Shaping a minibinder for a Streptomyces tautomerase-domain protein

We begin with a 92-residue minibinder of helices and strands, for which the modelling finds no convincing way to sit on its target, a 4-oxalocrotonate tautomerase domain-containing protein from an unclassified Streptomyces. All structures and outcomes here come from computation, and none has been measured in an experiment.

Target sequence: MPHFTMRVDEAVLDGTTEPFLQTALTDAVGSVFGPELRALAAVDLIGLPAHRRSVGGKAAEGPYPVVVLSLREGAYHLPHLPDAPARLVAAIGEAVGKVLGARAREQLVITLEGVPEGRSGIAGKLV

Starting design: SNLTDEEKAKLLREAMVLYENGELDPDAESANIDAARERLADYSSDNEFAFAELDGYVYAVFYDKDGDEYVAILDEDGEILLMVLAEILPNV

The two are predicted to dock like this:
């Protein structure tokens, strides 16, 4: 199951921006794996005050979005989609830029995490 | 499709579990499965399917005419609700 965790300056999460971020990140999954698979994407948004975030030992200035996408590792090695990692990074970058603007896109850090086979649970069943 | 994203997610999660655990049965029989088999015949290379039926939905696995494995989800009327490449489903 595609799971996004986005950490960002809490001022970004103003009560009106969240649906646009959730939609744009969900659409990024669909643009790579197909429109039917967007339905599986989950998005968690975490706002942090600037004094609890640092870059180089100093308080972070700006949105500084950090996006982690968790998929099963096989998603990055599909024979039909050999460039899926590059496409995911590009699509997430576009999503962040579209909603939060160029500064957020320039500051964005993306991590693609891979869960090994047999380490995911769905409805209490190991898959 | 007329399904909400929440409904699609539920069906796709159920399909993933059935597929991963080998719970799709080539010998399964029912009226709904017969309808699904007939609907999917034009997509299949060899008309060899495995099915499961749960909560009024039919889940099917088959190989298409290019040799690619698909998972399909059909309603009680034999309408295809979702069809996805099987290799993607357990990996996303």
């Amino acid at each position: 199951m595609p799971h996004f965790t986005m950490r960002v300056d809490e001022a970004v999460l103003d009560g009106t921006t969240e649906p646009f971020l959730q939609t744009a990140l969900t659409d990024a999954v669909g643009s790579v794996f197909g429109p039917e698979l967007r339905a599986l994407a989950a998005v968690d948004l975490i706002g942090l005050p600037a004094h609890r975030r640092s870059v180089g030992g100093k308080a972070a200035e700006g949105p500084y979005p950090v996006v982690v996408l968790s998929l099963r590792e096989g998603a990055y090695h599909l024979p039909h989609l050999p460039d899926a990692p590059a496409r995911l990074v590009a699509a997430i970058g576009e999503a962040v830029g579209k909603v939060l603007g160029a500064r957020a896109r320039e500051q964005l850090v993306i991590t693609l995490e891979g869960v090994p086979e047999g380490r995911s649970g769905i409805a209490g069943k190991l898959v | 499709s007329n399904l909400t994203d929440e409904e699609k997610a539920k069906l796709l999660r159920e399909a993933m579990v059935l597929y991963e655990n080998g719970e799709l049965d080539p010998d399964a029989e029912s009226a709904n499965i017969d309808a699904a088999r007939e609907r999917l015949a034009d997509y299949s290379s060899d008309n060899e399917f495995a099915f499961a039926e749960l909560d009024g939905y039919v889940y099917a696995v088959f190989y298409d005419k290019d040799g690619d494995e698909y998972v399909a989800i059909l309603d009680e009327d034999g309408e295809i609700l979702l069809m996805v490449l099987a290799e993607i489903l357990p990996n996303v």

Each step mutates the best binder so far, called the reference, and is compared with it. Mutations carry forward only when their design becomes the new reference.

1. Q: How is predicted binding affected by N21E with N91Y? A: Negatively. The mutations put an acid in the binder's helix 1 and a large aromatic ring in its helix 3. Neither design has a reliable placement on the target, so contacts cannot explain the decline. The starting design remains the reference.

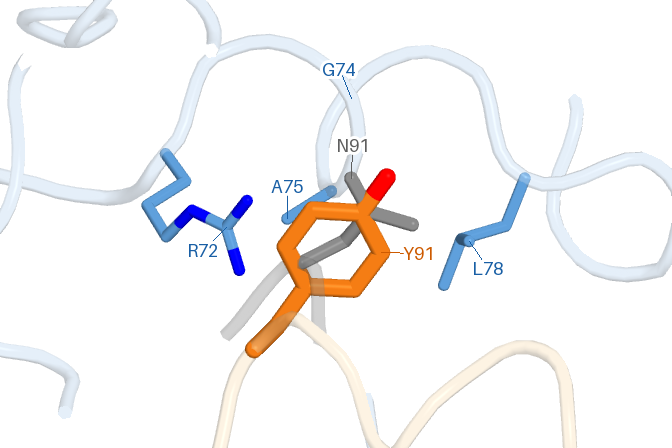
N91Y is shown with the old side chain in gray, the new one in orange, and target residues R72, G74, A75 and L78 in blue. Here and below, any dashes link polar atoms that lie close in one sampled model; the discussion ignores those that don't recur across predictions.

2. Q: Would A9E with V84A hurt how this binder sticks to the target? A: Yes, it's predicted to hurt. Helix 1 gains a negative charge while strand 4 loses hydrophobic bulk. The binder's position is still uncertain, leaving no contacts to interpret, and both mutations are dropped.

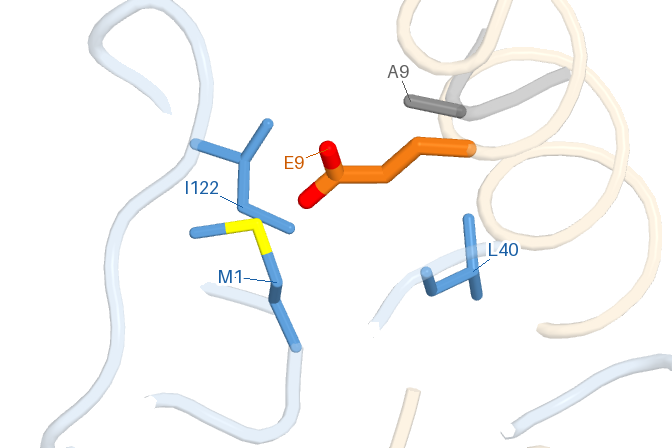
A9E appears with target M1, L40 and I122, the old binder superimposed on the new.

3. Q: Does V92K improve, impair or maintain binding? A: It is predicted to impair it. The binder's last residue, in a loop, goes from small and hydrophobic to long and charged. Perhaps charge suits this end poorly, but neither version docks clearly enough to say why. We keep the starting design.

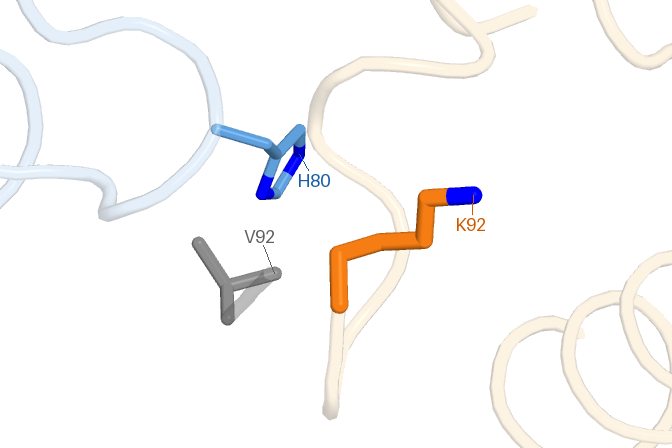
V92K is drawn with target H80, the old binder overlaid on the new.

4. Q: How is predicted binding affected by N21Q with V92I? A: Positively, and by a large margin. The binder now has a well-defined placement. Its Q21, in helix 1, rests against target K125. Its terminal I92 forms a backbone-to-backbone hydrogen bond with target M1 and nestles among target P2, F33, L37, L40 and A75. Isoleucine plausibly fills this hydrophobic pocket better than valine, though we cannot separate the two mutations' effects. This becomes the reference.

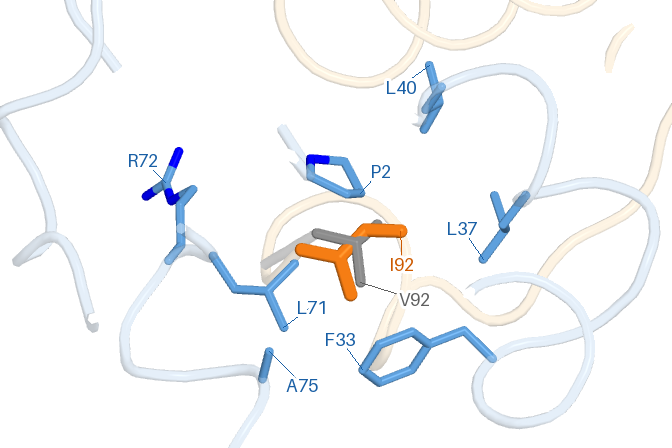
V92I is shown among target P2, F33, L37, L40, L71, R72 and A75.

5. Q: Would Q21Y with E87Q hurt the binder's hold? A: Yes, it's predicted to hurt badly. In the reference, Q21 touches target K125, while E87, in helix 3, lies against target L78, P79 and H80 and hydrogen-bonds to that histidine's side chain and backbone. The mutant has no dependable placement. Either the bulky ring or the lost charge could be responsible, and neither mutation is kept.

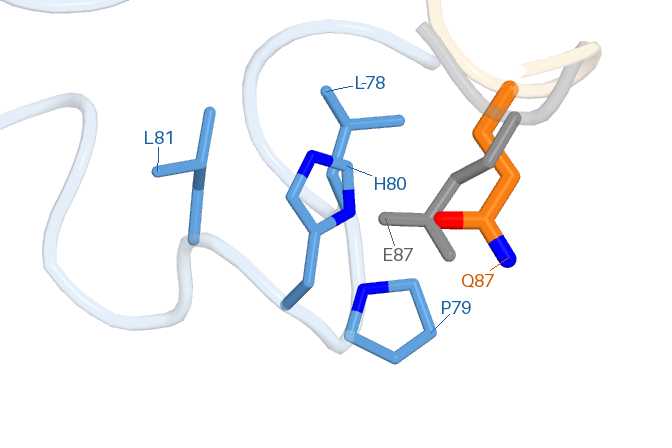
E87Q is seen beside target L78, P79, H80 and L81.

6. Q: Do E87D and I88Q improve, impair or maintain binding? A: They are expected to impair it. In helix 3, the shorter D87 reaches target L78 but no longer P79 or H80. Polar Q88 keeps target L37 and gains a hydrogen bond to H80, but gives up F33. Elsewhere, binder V84 picks up target E36, while binder I92 loses target L37, L40 and A75. Looser hydrophobic packing may outweigh the gains. The reference stands.

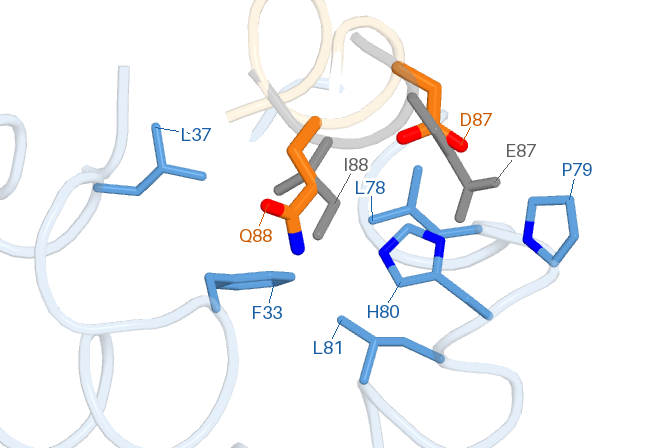
I88Q and E87D appear with target F33, L37 and L78 through L81.

7. Q: How is predicted binding affected by V84R with P90D? A: Very negatively. In the reference, V84 on strand 4 leans on target L37, and the backbone of P90 in helix 3 hydrogen-bonds to target R72. With both charges added, no clear docking remains. Arginine seems a poor neighbour for leucine, but the aspartate may contribute too. Both are discarded.

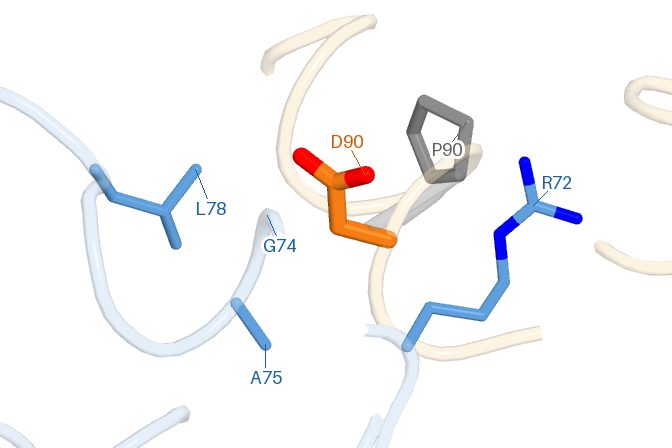
P90D is drawn with target R72, G74, A75 and L78.

8. Q: Would E20A with L24F hurt how this binder sticks? A: No, it's predicted to help, actually. In helix 1, E20 forms a salt bridge with target R72 but also sits near the negative target E117. Alanine gives up the bridge and touches target V127, and relief from repulsion may repay that loss. The backbone of binder L89 now bonds to target R72, although binder L12, M16 and V17 lose touch with target L37, R72 and K125, respectively. Loop position 24 makes no lasting target contact either way, yet could act indirectly. Both mutations enter the reference.

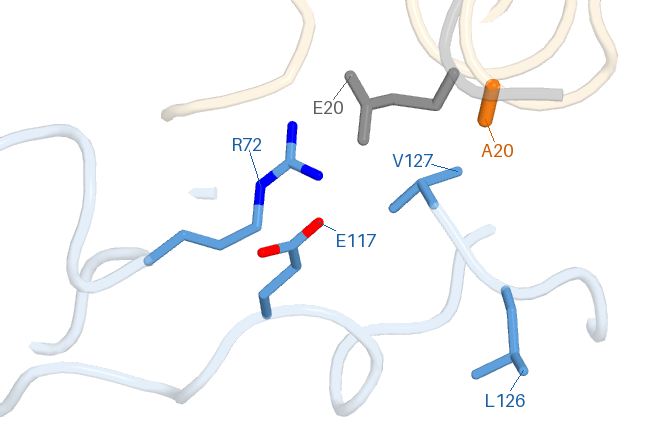
E20A is shown with target R72, E117, L126 and V127.

9. Q: Do D5L and L12M improve, impair or maintain binding? A: The prediction is that they impair it. Both lie in helix 1. L5 still touches target A39 but cannot make aspartate's salt bridge to target R38. M12 keeps target L40 and adds E36; binder I92 gains target L71, and binder V84 loses target L37. The missing bridge is a plausible cause, though not isolated here. The reference is unchanged.

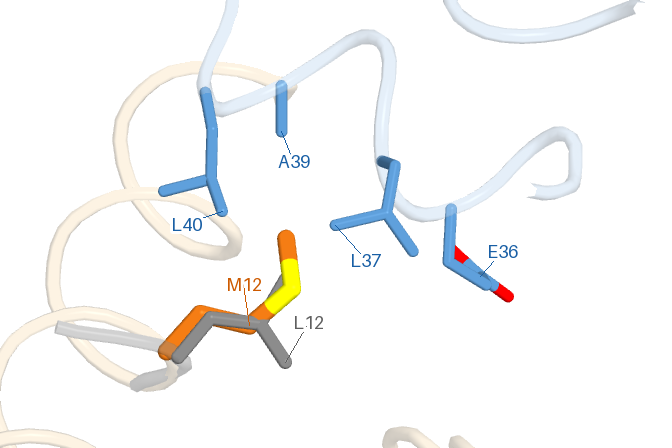
L12M appears alongside target E36, L37, A39 and L40.

10. Q: How is predicted binding affected by E87Q with I88Q? A: Negatively, and sharply so. Q87 still hydrogen-bonds to target H80 but loses its snug fit against L78 and H80. Q88 stays against target L37 and adds a hydrogen bond to the backbone of F33. Over in helix 1, binder D5, K8 and R13 lose their contacts with target A39, E36 and I122, respectively, suggesting that these helix 3 mutations shift the whole binder. Neither carries forward.

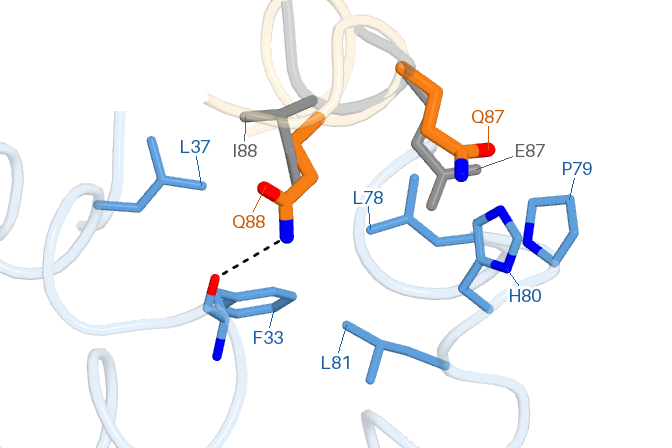
E87Q and I88Q are seen with target F33, L37 and L78 through L81.

11. Q: Would L82K hurt the binder's grip? A: Yes, it's predicted to hurt a great deal. L82, on strand 4, rests against target E36, so lysine might seem to offer a salt bridge. Instead, the binder no longer settles into a reliable position. One possibility is that this strand needs a hydrophobic residue here to sit properly. Leucine stays.

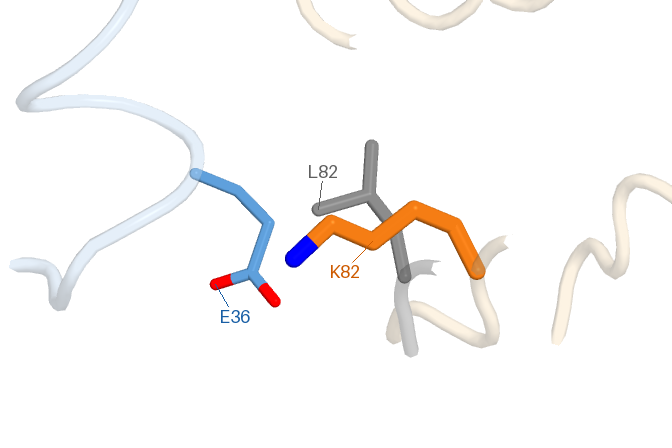
L82K is drawn next to target E36.

12. Q: Does D5Y improve, impair or maintain binding? A: It is expected to impair it severely. Tyrosine replaces the salt bridge to target R38 with a hydrogen bond and loses contact with target A39. Together with step 9, this suggests that the negative charge matters at this end of helix 1. The reference keeps D5.

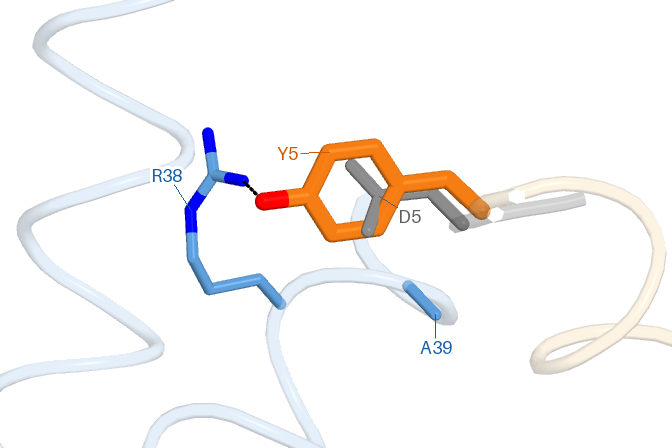
D5Y is shown with target R38 and A39.

13. Q: How is predicted binding affected by P90N? A: Positively. Either residue bonds to target R72 through its backbone, so the local contact doesn't explain the gain. Elsewhere, binder L12 regains target L37, binder E87 regains target P79, and binder Q21 hydrogen-bonds to the backbone of target L126. Removing proline's rigid ring from helix 3 may let the binder settle more closely. P90N joins the reference.

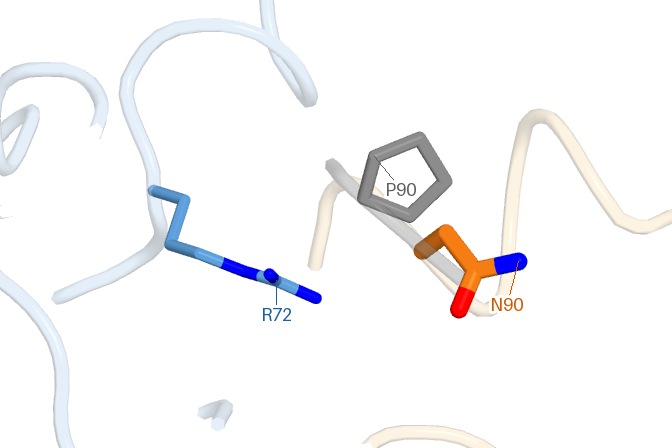
P90N appears beside target R72.

14. Q: Would L82V hurt how this binder sticks? A: No, the prediction shows no real effect. The smaller valine only grazes target E36, while binder K8 now lies against that residue. Compare step 11: hydrophobic character at position 82 seems to matter more than close contact with target E36. With no clear gain, the reference retains leucine.

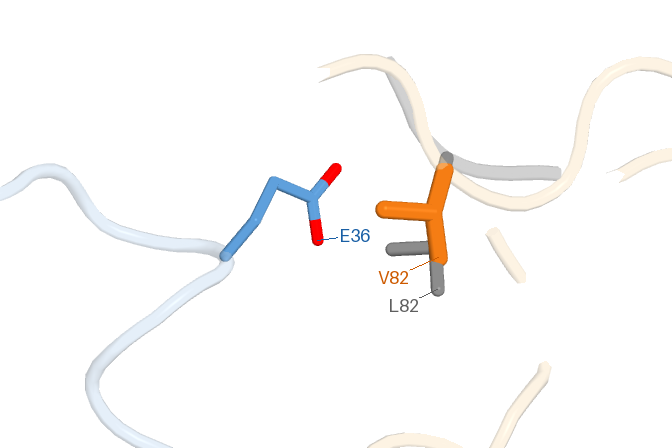
L82V is seen with target E36.

15. Q: Does R13Y improve, impair or maintain binding? A: It is predicted to impair it. In helix 1, tyrosine keeps arginine's contact with target I122 and adds M1, while binder V17 gains target A123. But binder A20 leaves target V127, and binder Q21 and L89 lose their hydrogen bonds to target L126 and R72. Accommodating the ring may displace these other contacts. R13 stays.

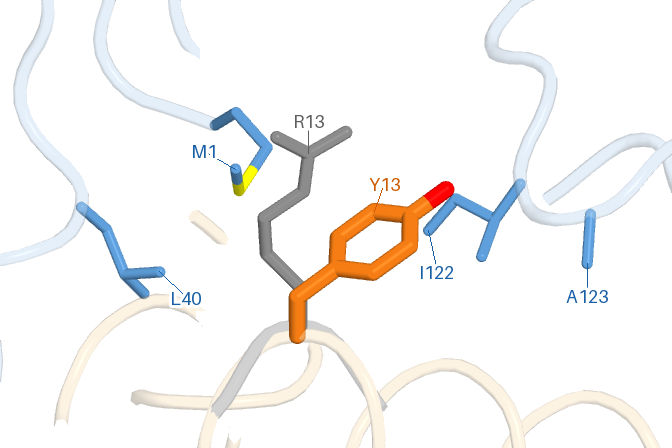
R13Y is drawn with target M1, L40, I122 and A123.

16. Q: How is predicted binding affected by D68E with V84F? A: Negatively. On strand 3, E68 touches and hydrogen-bonds to target H80 just as aspartate does. On strand 4, F84 keeps target L37 but loses E36. Binder K8 also loses its salt bridge to target E36, and binder E87 loses target P79 and its bond to the H80 backbone. Either larger side chain could be crowding the interface, and neither is kept.

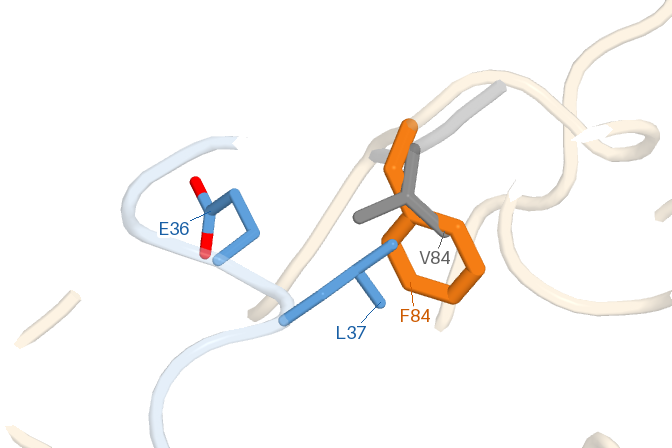
V84F is shown beside target E36 and L37.

The best design overall comes from step 13 and carries E20A, N21Q, L24F, P90N and V92I. It is predicted to bind far better than the starting design, with a confidently modelled interface.

Final design: SNLTDEEKAKLLREAMVLYAQGEFDPDAESANIDAARERLADYSSDNEFAFAELDGYVYAVFYDKDGDEYVAILDEDGEILLMVLAEILNNI

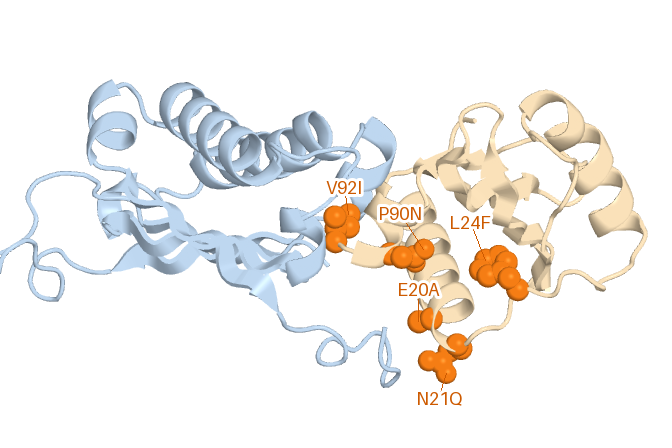
The whole final complex shows the target in pale blue and the binder in pale orange, with side chains that differ from the start as orange spheres.

So what does this target want? The predictions favor a hydrophobic binder terminus, with I92 in the pocket formed by target P2, F33, L37, L40 and A75. Nearby, they favor a hydrophobic I88 against target F33, L37, L78 and L81, and a glutamate at binder position 87 that joins binder D68 in hydrogen-bonding to target H80. Binder residues 89 to 92 add backbone hydrogen bonds to target M1, R72 and A75, with asparagine preferred over proline at 90.

Along the binder's helix 1, the favored design pairs D5 with target R38 and K8 with target E36, and lays hydrophobic L12 and M16 against target L40. It has a small, neutral residue at 20 and glutamine at 21, though each arrived with another mutation. On strand 4, modest hydrophobic side chains fare best: leucine or valine at 82, and valine at 84.

The predictions argue against lysine at binder position 82 or 92, tyrosine at 13, and removing the acid at 5. Less directly, paired mutations caution against shortening or neutralizing E87, making position 88 polar, or changing the size or charge of V84. A new local contact is worth little in these models if it unsettles the rest of the interface.